Side-chain edits at the interface of a nanobody and a YwqK family antitoxin

The starting design was a 120-residue nanobody, modelled with all three complementarity-determining regions (CDRs) and part of its framework against the target, a toxin-antitoxin system YwqK family antitoxin from Verrucomicrobiaceae. All structures and binding outcomes were predictions, untested by experiment.

Target sequence: MKQLLLATLTVLMMLTSCSKPKEVDYAKLKMVNNLLSDPDTKKPFTGISRDFHPDGKLKSEFPIKDGVFHGTVKEWYANGKPYAETEWVNGERTGRNMEWKESGEPYQERVYDKDRIVSEKKF

Starting design: QVKLQQSGGGLVQPGGSLRLSCAASESISDFYSLGWYRQAPGNQRELVATIFGERYIKYADSVKGRFTISRDNAKNTVYLQMNNLEPGDTAVYYCNLDIGVGGEPYEDYWGQGTQVTVSS

Modelled complex:
């Protein structure tokens, strides 16, 4: 009874969580009028898009809003270590960019203002 | 070190077309930012067009609908097709490639620059 109630509530909460971001493989998105778009509806995509290395490991994670990058883009080497993290606002790099060597050591930090590099530090 | 060799610039009348090429000495088949920047006299270098994450293409507002960025991985070359050129497009154009290779430091690579002049 208690575990069945808990399982029912968990299922209902998952079913009522309609605000969960859409997810799509990056390879399926199309550029339509300079916007990353659903290939079937041709409408700009909003959600999380992921790309993968040939071995199936996560390569990139792209937060997308209205067909442009918006949020933190994350990228990984094939060995699973971070490659880059880049802040995007409305399709422009704005904020922090951090890059690592394949060894996992920090390589470079940049700050962007609308795709302009305004500061840079190499480690 | 990756070396970038640019070609295709020159003098053109308004409304004309040019195609810029940027040939890399190494493979560009790993996806990263592949882009074109320009710098007019007295200005900072600005983004013109970029391919990021293979499929994300961004253009500067001033060139949308007139310029097209593309790549040919077999030739290790990035292109900028420039149509309907205007005097305001006059600048030195630079290609920039962020080529992610395993075991290598992550670096920007810049071409030598090519002059584009649109007569007024």
């Amino acid at each position: 009874m208690k575990q069945l109630l808990l399982a029912t509530l968990t299922v209902l909460m998952m079913l009522t969580s309609c605000s969960k971001p859409k997810e799509v493989d990056y390879a399926k998105l199309k550029m339509v009028n300079n916007l990353l778009s659903d290939p079937d509806t041709k409408k700009p995509f909003t959600g999380i898009s992921r790309d993968f290395h040939p071995d199936g490991k996560l390569k990139s994670e792209f937060p997308i809003k209205d067909g442009v990058f918006h949020g933190t883009v994350k990228e990984w080497y094939a060995n699973g270590k971070p490659y880059a993290e880049t802040e995007w606002v409305n399709g422009e790099r704005t904020g922090r960019n951090m890059e690592w060597k394949e060894s996992g050591e920090p390589y470079q930090e940049r700050v962007y203002d609308k795709d302009r590099i305004v500061s840079e530090k190499k480690f | 070190q990756v070396k970038l060799q640019q070609s295709g610039g020159g003098l053109v009348q308004p409304g004309g077309s040019l195609r810029l090429s940027c040939a890399a000495s190494e493979s560009i088949s790993d996806f990263y930012s592949l882009g074109w920047y320009r710098q007019a006299p007295g200005n900072q270098r600005e983004l013109v067009a970029t391919i990021f994450g293979e499929r994300y293409i961004k253009y500067a507002d001033s060139v949308k609908g007139r310029f097209t960025i593309s790549r040919d991985n077999a030739k290790n070359t990035v292109y900028l097709q420039m149509n309907n050129l205007e005097p305001g497009d006059t600048a030195v154009y630079y290609c920039n490639l962020d080529i992610g290779v395993g075991g290598e430091p992550y670096e920007d690579y810049w071409g030598q620059g090519t002059q584009v002049t649109v007569s007024s």

Residues were numbered sequentially along each chain, without an antibody numbering scheme. In the binder's CDR2, Phe52 and Tyr56 lay on a hydrophobic target surface that included Phe69 and Trp88. CDR1 rested against target Glu75 and Tyr83, while CDR3 reached Glu102, Tyr107 and Arg110. Framework residues Tyr37 and Gln44 hydrogen-bonded to target Arg93 and Arg116, respectively.

The first trial made the edit R55K in CDR2, where the arginine had packed against and hydrogen-bonded to Tyr26 and Ala27 of a target helix. The edit was predicted to improve binding and was carried forward. Lys55 bonded to the backbone of target Tyr26, Ala27 and Leu29 and lay against Tyr26 and Leu36, although binder Tyr56 lost its bond to target Gly91. The compact ammonium group may have suited the backbone carbonyls there better than arginine's broad guanidinium.

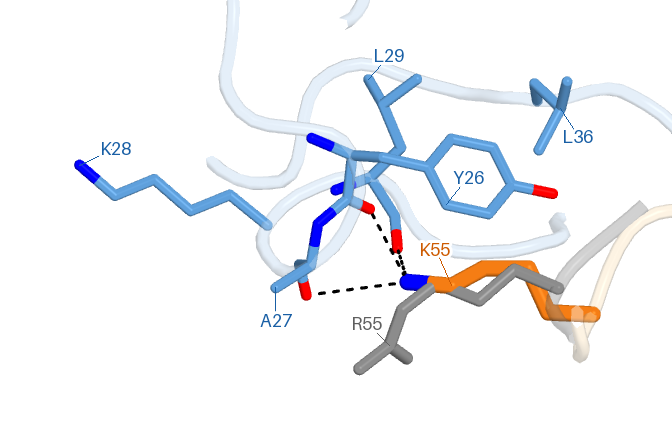
R55K beside target Tyr26, Ala27, Leu29 and Leu36, with the old side chain gray, the new one orange and target residues blue. Dashes in these pictures mark polar contacts in a single prediction; the text follows the consensus of the predictions, so the two can differ.

Trial 2 introduced K58Y in CDR2. The lysine had formed salt bridges with target Glu92 and Asp115 and a hydrogen bond to the Gly91 backbone. The variant scored far below the best design so far and was discarded. It could not be placed reliably on the target, so lost charge pairing was only a possible explanation in this background.

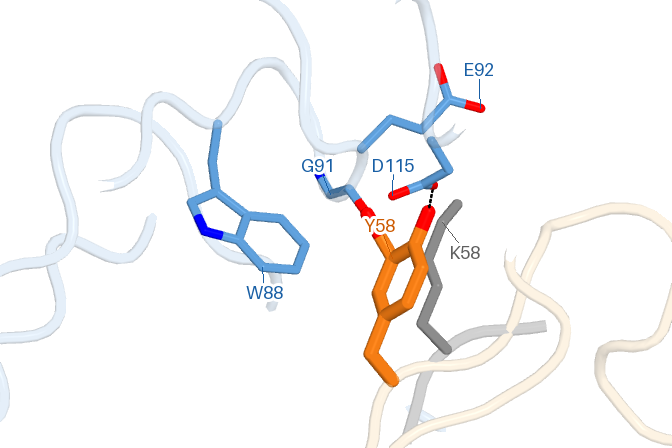
K58Y with target Trp88, Gly91, Glu92 and Asp115.

In trial 3, Y59R replaced a CDR2 tyrosine that only grazed target Asn34. The calculation strongly disfavored it, and the tyrosine stayed. Again no dependable binding geometry emerged, and the slight original contact did not explain so large an effect.

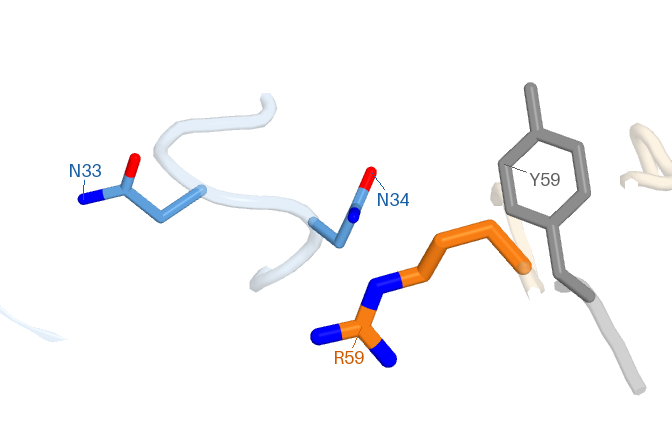
Y59R near target Asn33 and Asn34.

Trial 4 tested G53F, at a CDR2 glycine whose backbone hydrogen-bonded to target Tyr26. This was predicted to improve binding greatly and was retained. Phe53 kept the bond and packed among target Tyr26, Phe62, Phe69, Val73 and Glu75. Binder Phe52 exchanged target Phe62 and Phe69 for Arg93, binder Tyr32 left target Glu75, and binder Asp30 gained a salt bridge to target Lys59. The new ring probably filled a largely hydrophobic pocket that glycine could not occupy.

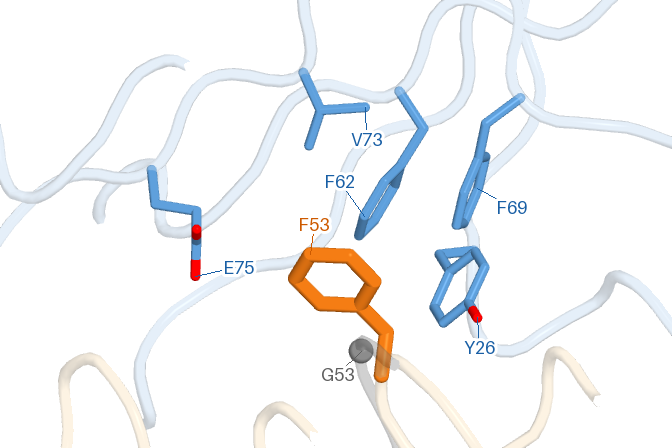
G53F among target Tyr26, Phe62, Phe69, Val73 and Glu75.

Trial 5 made D98Y in CDR3, where the aspartate had no persistent contact with the target. The variant scored above the best design so far and replaced it. Tyr98 hydrogen-bonded to target Glu99, Gln108 and Arg110 and lay against Arg110. Binder Tyr32, Glu104 and Pro105 also gained contacts with target Thr86, Tyr83 and Lys101, respectively. The ring's reach to Arg110 was a likely benefit, as was removal of a negative charge near Glu99.

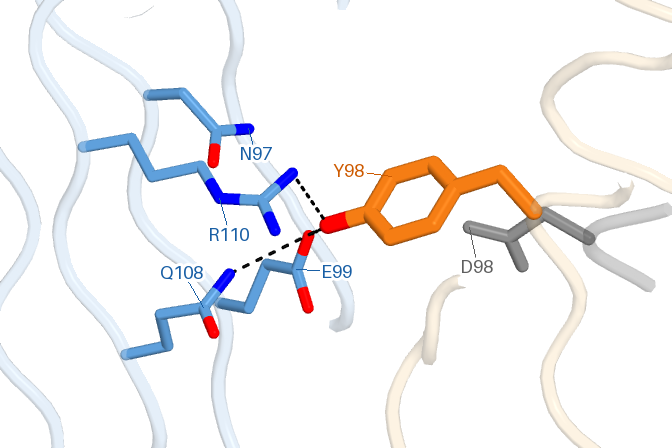
D98Y with target Asn97, Glu99, Gln108 and Arg110.

Trial 6 applied K55I to the design now carrying R55K, G53F and D98Y, replacing the lysine that bonded to the backbone of target Tyr26, Ala27 and Leu29. Predicted binding was essentially unchanged, and lysine was kept. Ile55 packed against Tyr26 and Ala27, while the backbones of binder Phe52 and Tyr56 gained bonds to target Tyr26, perhaps offsetting those lost.

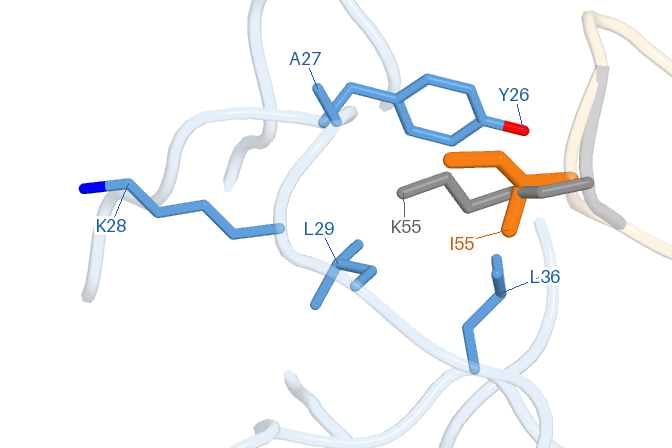
K55I beside target Tyr26, Ala27, Leu29 and Leu36.

In trial 7, G100Y altered a CDR3 glycine in marginal contact with target Tyr83. It was expected to hurt binding and was dropped. Tyr100 made scarcely more contact. Some packing was gained elsewhere, but binder Asp30, Glu104 and Tyr106 lost contacts with target Lys59, Tyr83 and Glu99, respectively, and binder Glu54 approached the like-charged target Asp51. Accommodating the ring may have displaced the loops.

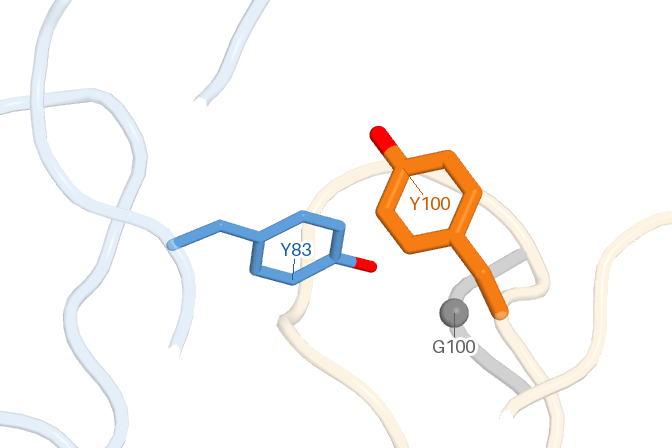
G100Y near target Tyr83.

Trial 8 introduced K58R at the lysine paired with target Glu92 and Asp115. The variant scored level with the best design so far and was not adopted. Arg58 formed the same salt bridges, suggesting that either cation suited these acidic loop residues.

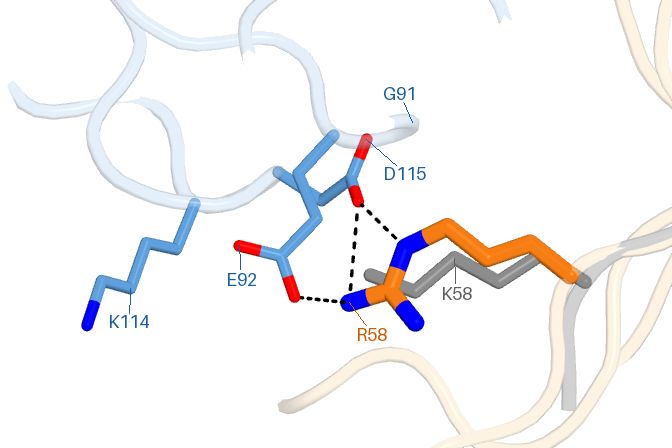
K58R with target Gly91, Glu92, Lys114 and Asp115.

Trial 9 tested E104G in CDR3, where the glutamate bonded to target Tyr83 through its backbone. The calculation showed no clear preference, so glutamate remained. Gly104 preserved the bond, which probably explained why the side chain was dispensable.

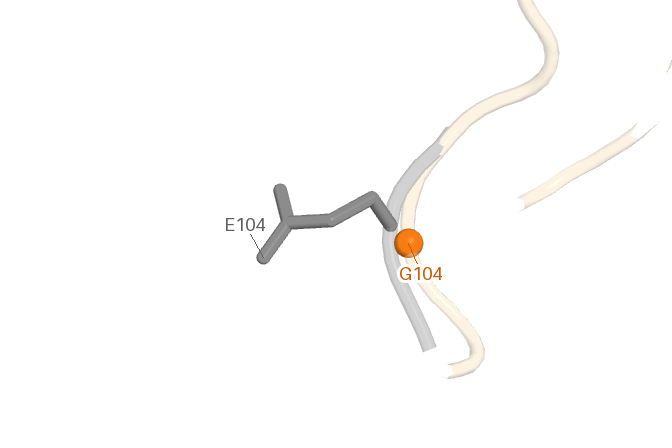
E104G, with no target residue near enough to be drawn.

In trial 10, Y106H changed a CDR3 tyrosine that hydrogen-bonded to target Glu75 and lay across Glu75, Tyr83, Ala84 and Glu99. The edit was predicted to be neutral and was set aside. His106 still packed against Tyr83 and Glu99 and now bonded to Glu99, apparently an even exchange of polar partners.

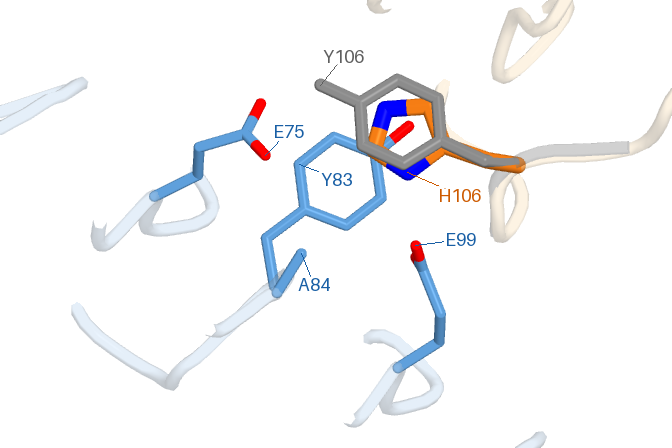
Y106H with target Glu75, Tyr83, Ala84 and Glu99.

Trial 11 made Y106M, replacing the same tyrosine on those target strands. It was expected neither to help nor to hurt, and tyrosine was retained. Met106 rested on target Tyr83 and Glu99 and bonded to Glu99 through its own backbone. Covering these residues seemed to matter more than aromaticity.

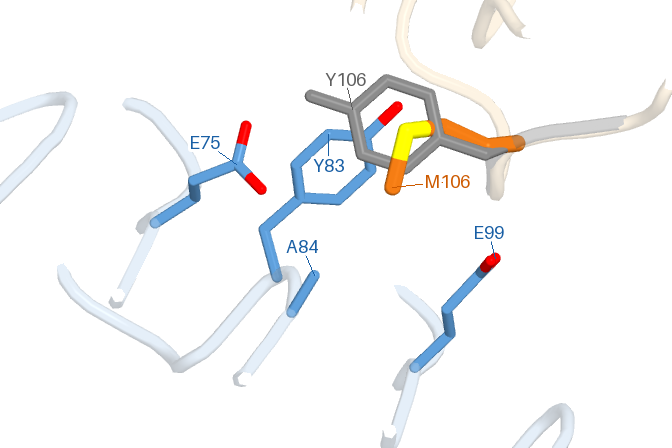
Y106M with target Glu75, Tyr83, Ala84 and Glu99.

In trial 12, Y98F removed the hydroxyl from the tyrosine that bonded to target Glu99, Gln108 and Arg110. The variant scored about the same as the best design so far and was not taken forward. Phe98 lost the hydrogen bonds but stayed against Arg110, implying that the gain from D98Y owed more to the ring, or to losing the charge, than to those bonds.

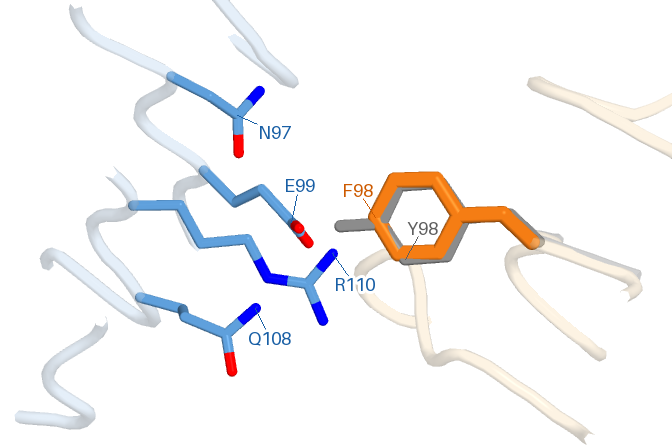
Y98F with target Asn97, Glu99, Gln108 and Arg110.

Trial 13 repeated K58Y, now with Phe53 and Tyr98 present and the lysine still paired with target Glu92 and Asp115. Predicted binding hardly changed, and lysine stayed. Tyr58 packed against and hydrogen-bonded to Glu92, without salt bridges. The contrast with trial 2 suggested that anchoring elsewhere had made the interface less dependent on this charge.

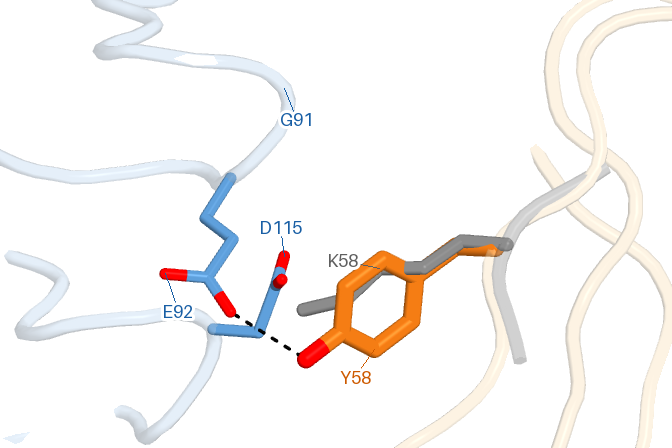
K58Y with target Gly91, Glu92 and Asp115.

Trial 14 introduced G100L at the glycine that brushed target Tyr83. It was predicted to impair binding and was discarded. Leu100 did pack against Tyr83, but binder Glu107 lost its packing with target Tyr107. Since tyrosine had also been disfavored, the loop may have needed glycine's small size or backbone freedom.

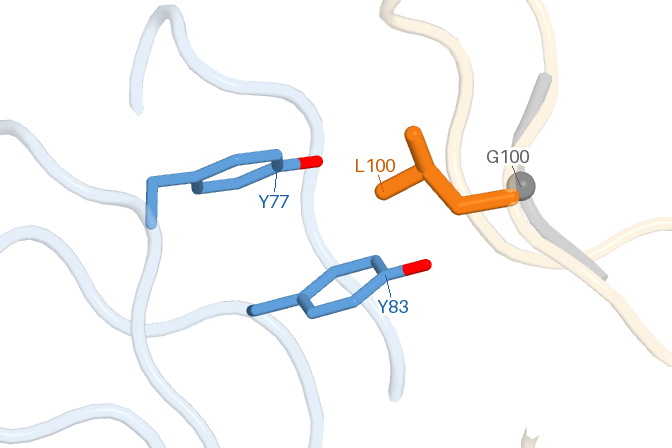
G100L near target Tyr77 and Tyr83.

In trial 15, Y32F altered a CDR1 tyrosine that lay against target Glu75 and Arg93 and bonded to Thr86. The calculation rated the two designs alike, and tyrosine was kept. Phe32 packed against target Thr86, Trp88 and Arg93, while binder Glu54 moved near target Asp51. The new packing may have balanced that repulsion and the missing bond.

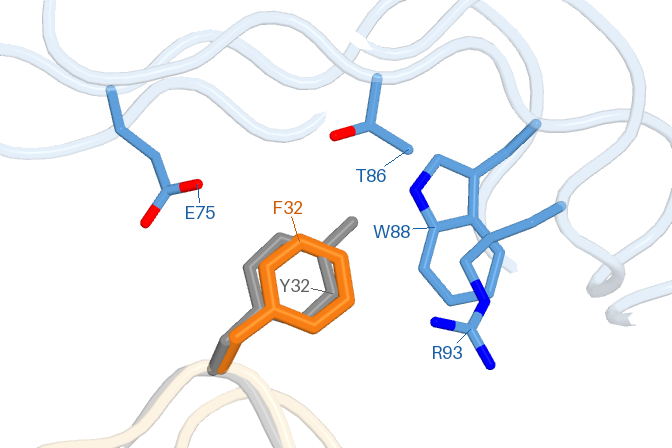
Y32F with target Glu75, Thr86, Trp88 and Arg93.

Trial 16 tested P105N in CDR3, where proline rested on target Lys101 and Tyr107. It made little predicted difference and was not adopted. Asn105 remained on Tyr107 and bonded to target Tyr77 and the Trp100 backbone. These bonds possibly compensated for packing lost with Lys101 and between binder Glu107 and target Tyr107.

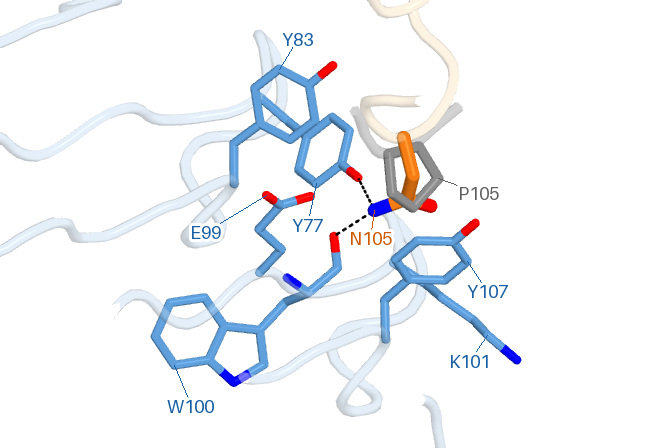
P105N with target Tyr77, Trp100, Lys101 and Tyr107.

Trial 17 made F53T, replacing the ring that contacted target Tyr26, Phe62, Phe69, Val73 and Glu75. The variant scored far below the best design so far and was rejected. Thr53 bonded to Tyr26 and touched Tyr26 and Phe62, but no longer reached the others. Hydrogen bonds elsewhere were both gained and lost. Threonine was probably too small and polar to fill the pocket.

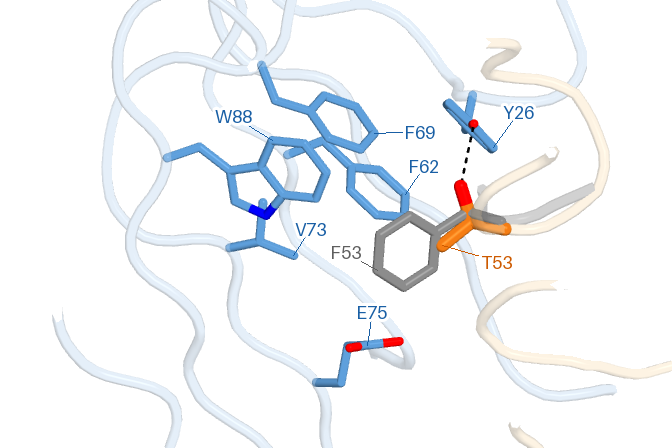
F53T among target Tyr26, Phe62, Phe69, Val73 and Glu75.

The best design overall was that of trial 5, carrying R55K, G53F and D98Y. It scored far above the start, and its interface was predicted with confidence.

Final design: QVKLQQSGGGLVQPGGSLRLSCAASESISDFYSLGWYRQAPGNQRELVATIFFEKYIKYADSVKGRFTISRDNAKNTVYLQMNNLEPGDTAVYYCNLYIGVGGEPYEDYWGQGTQVTVSS

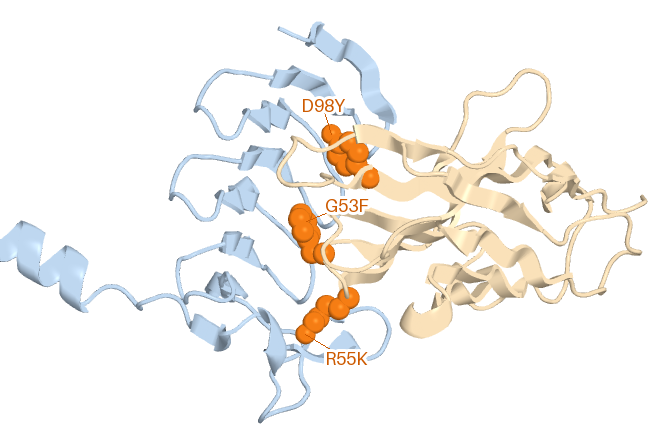
The final complex, with the target pale blue, the binder pale orange and the side chains from G53F, R55K and D98Y as orange spheres.

Above all, the predictions favored a large hydrophobic ring at binder position 53, seated among target Tyr26, Phe62, Phe69 and Val73 and flanked by binder Phe52 and Tyr56. They also favored an aromatic residue at 98 against target Arg110, with the hydroxyl optional. At 55, lysine was preferred to arginine, and isoleucine later matched it. Lysine or arginine at 58 complemented target Glu92 and Asp115, whereas tyrosine was tolerated only once Phe53 and Tyr98 were present. Binder positions 32 and 104 to 106 accepted the substitutions tried. The changes to avoid, according to the calculations, were glycine or threonine at 53, bulky replacements for Gly100 and, at least in the early design, arginine in place of Tyr59.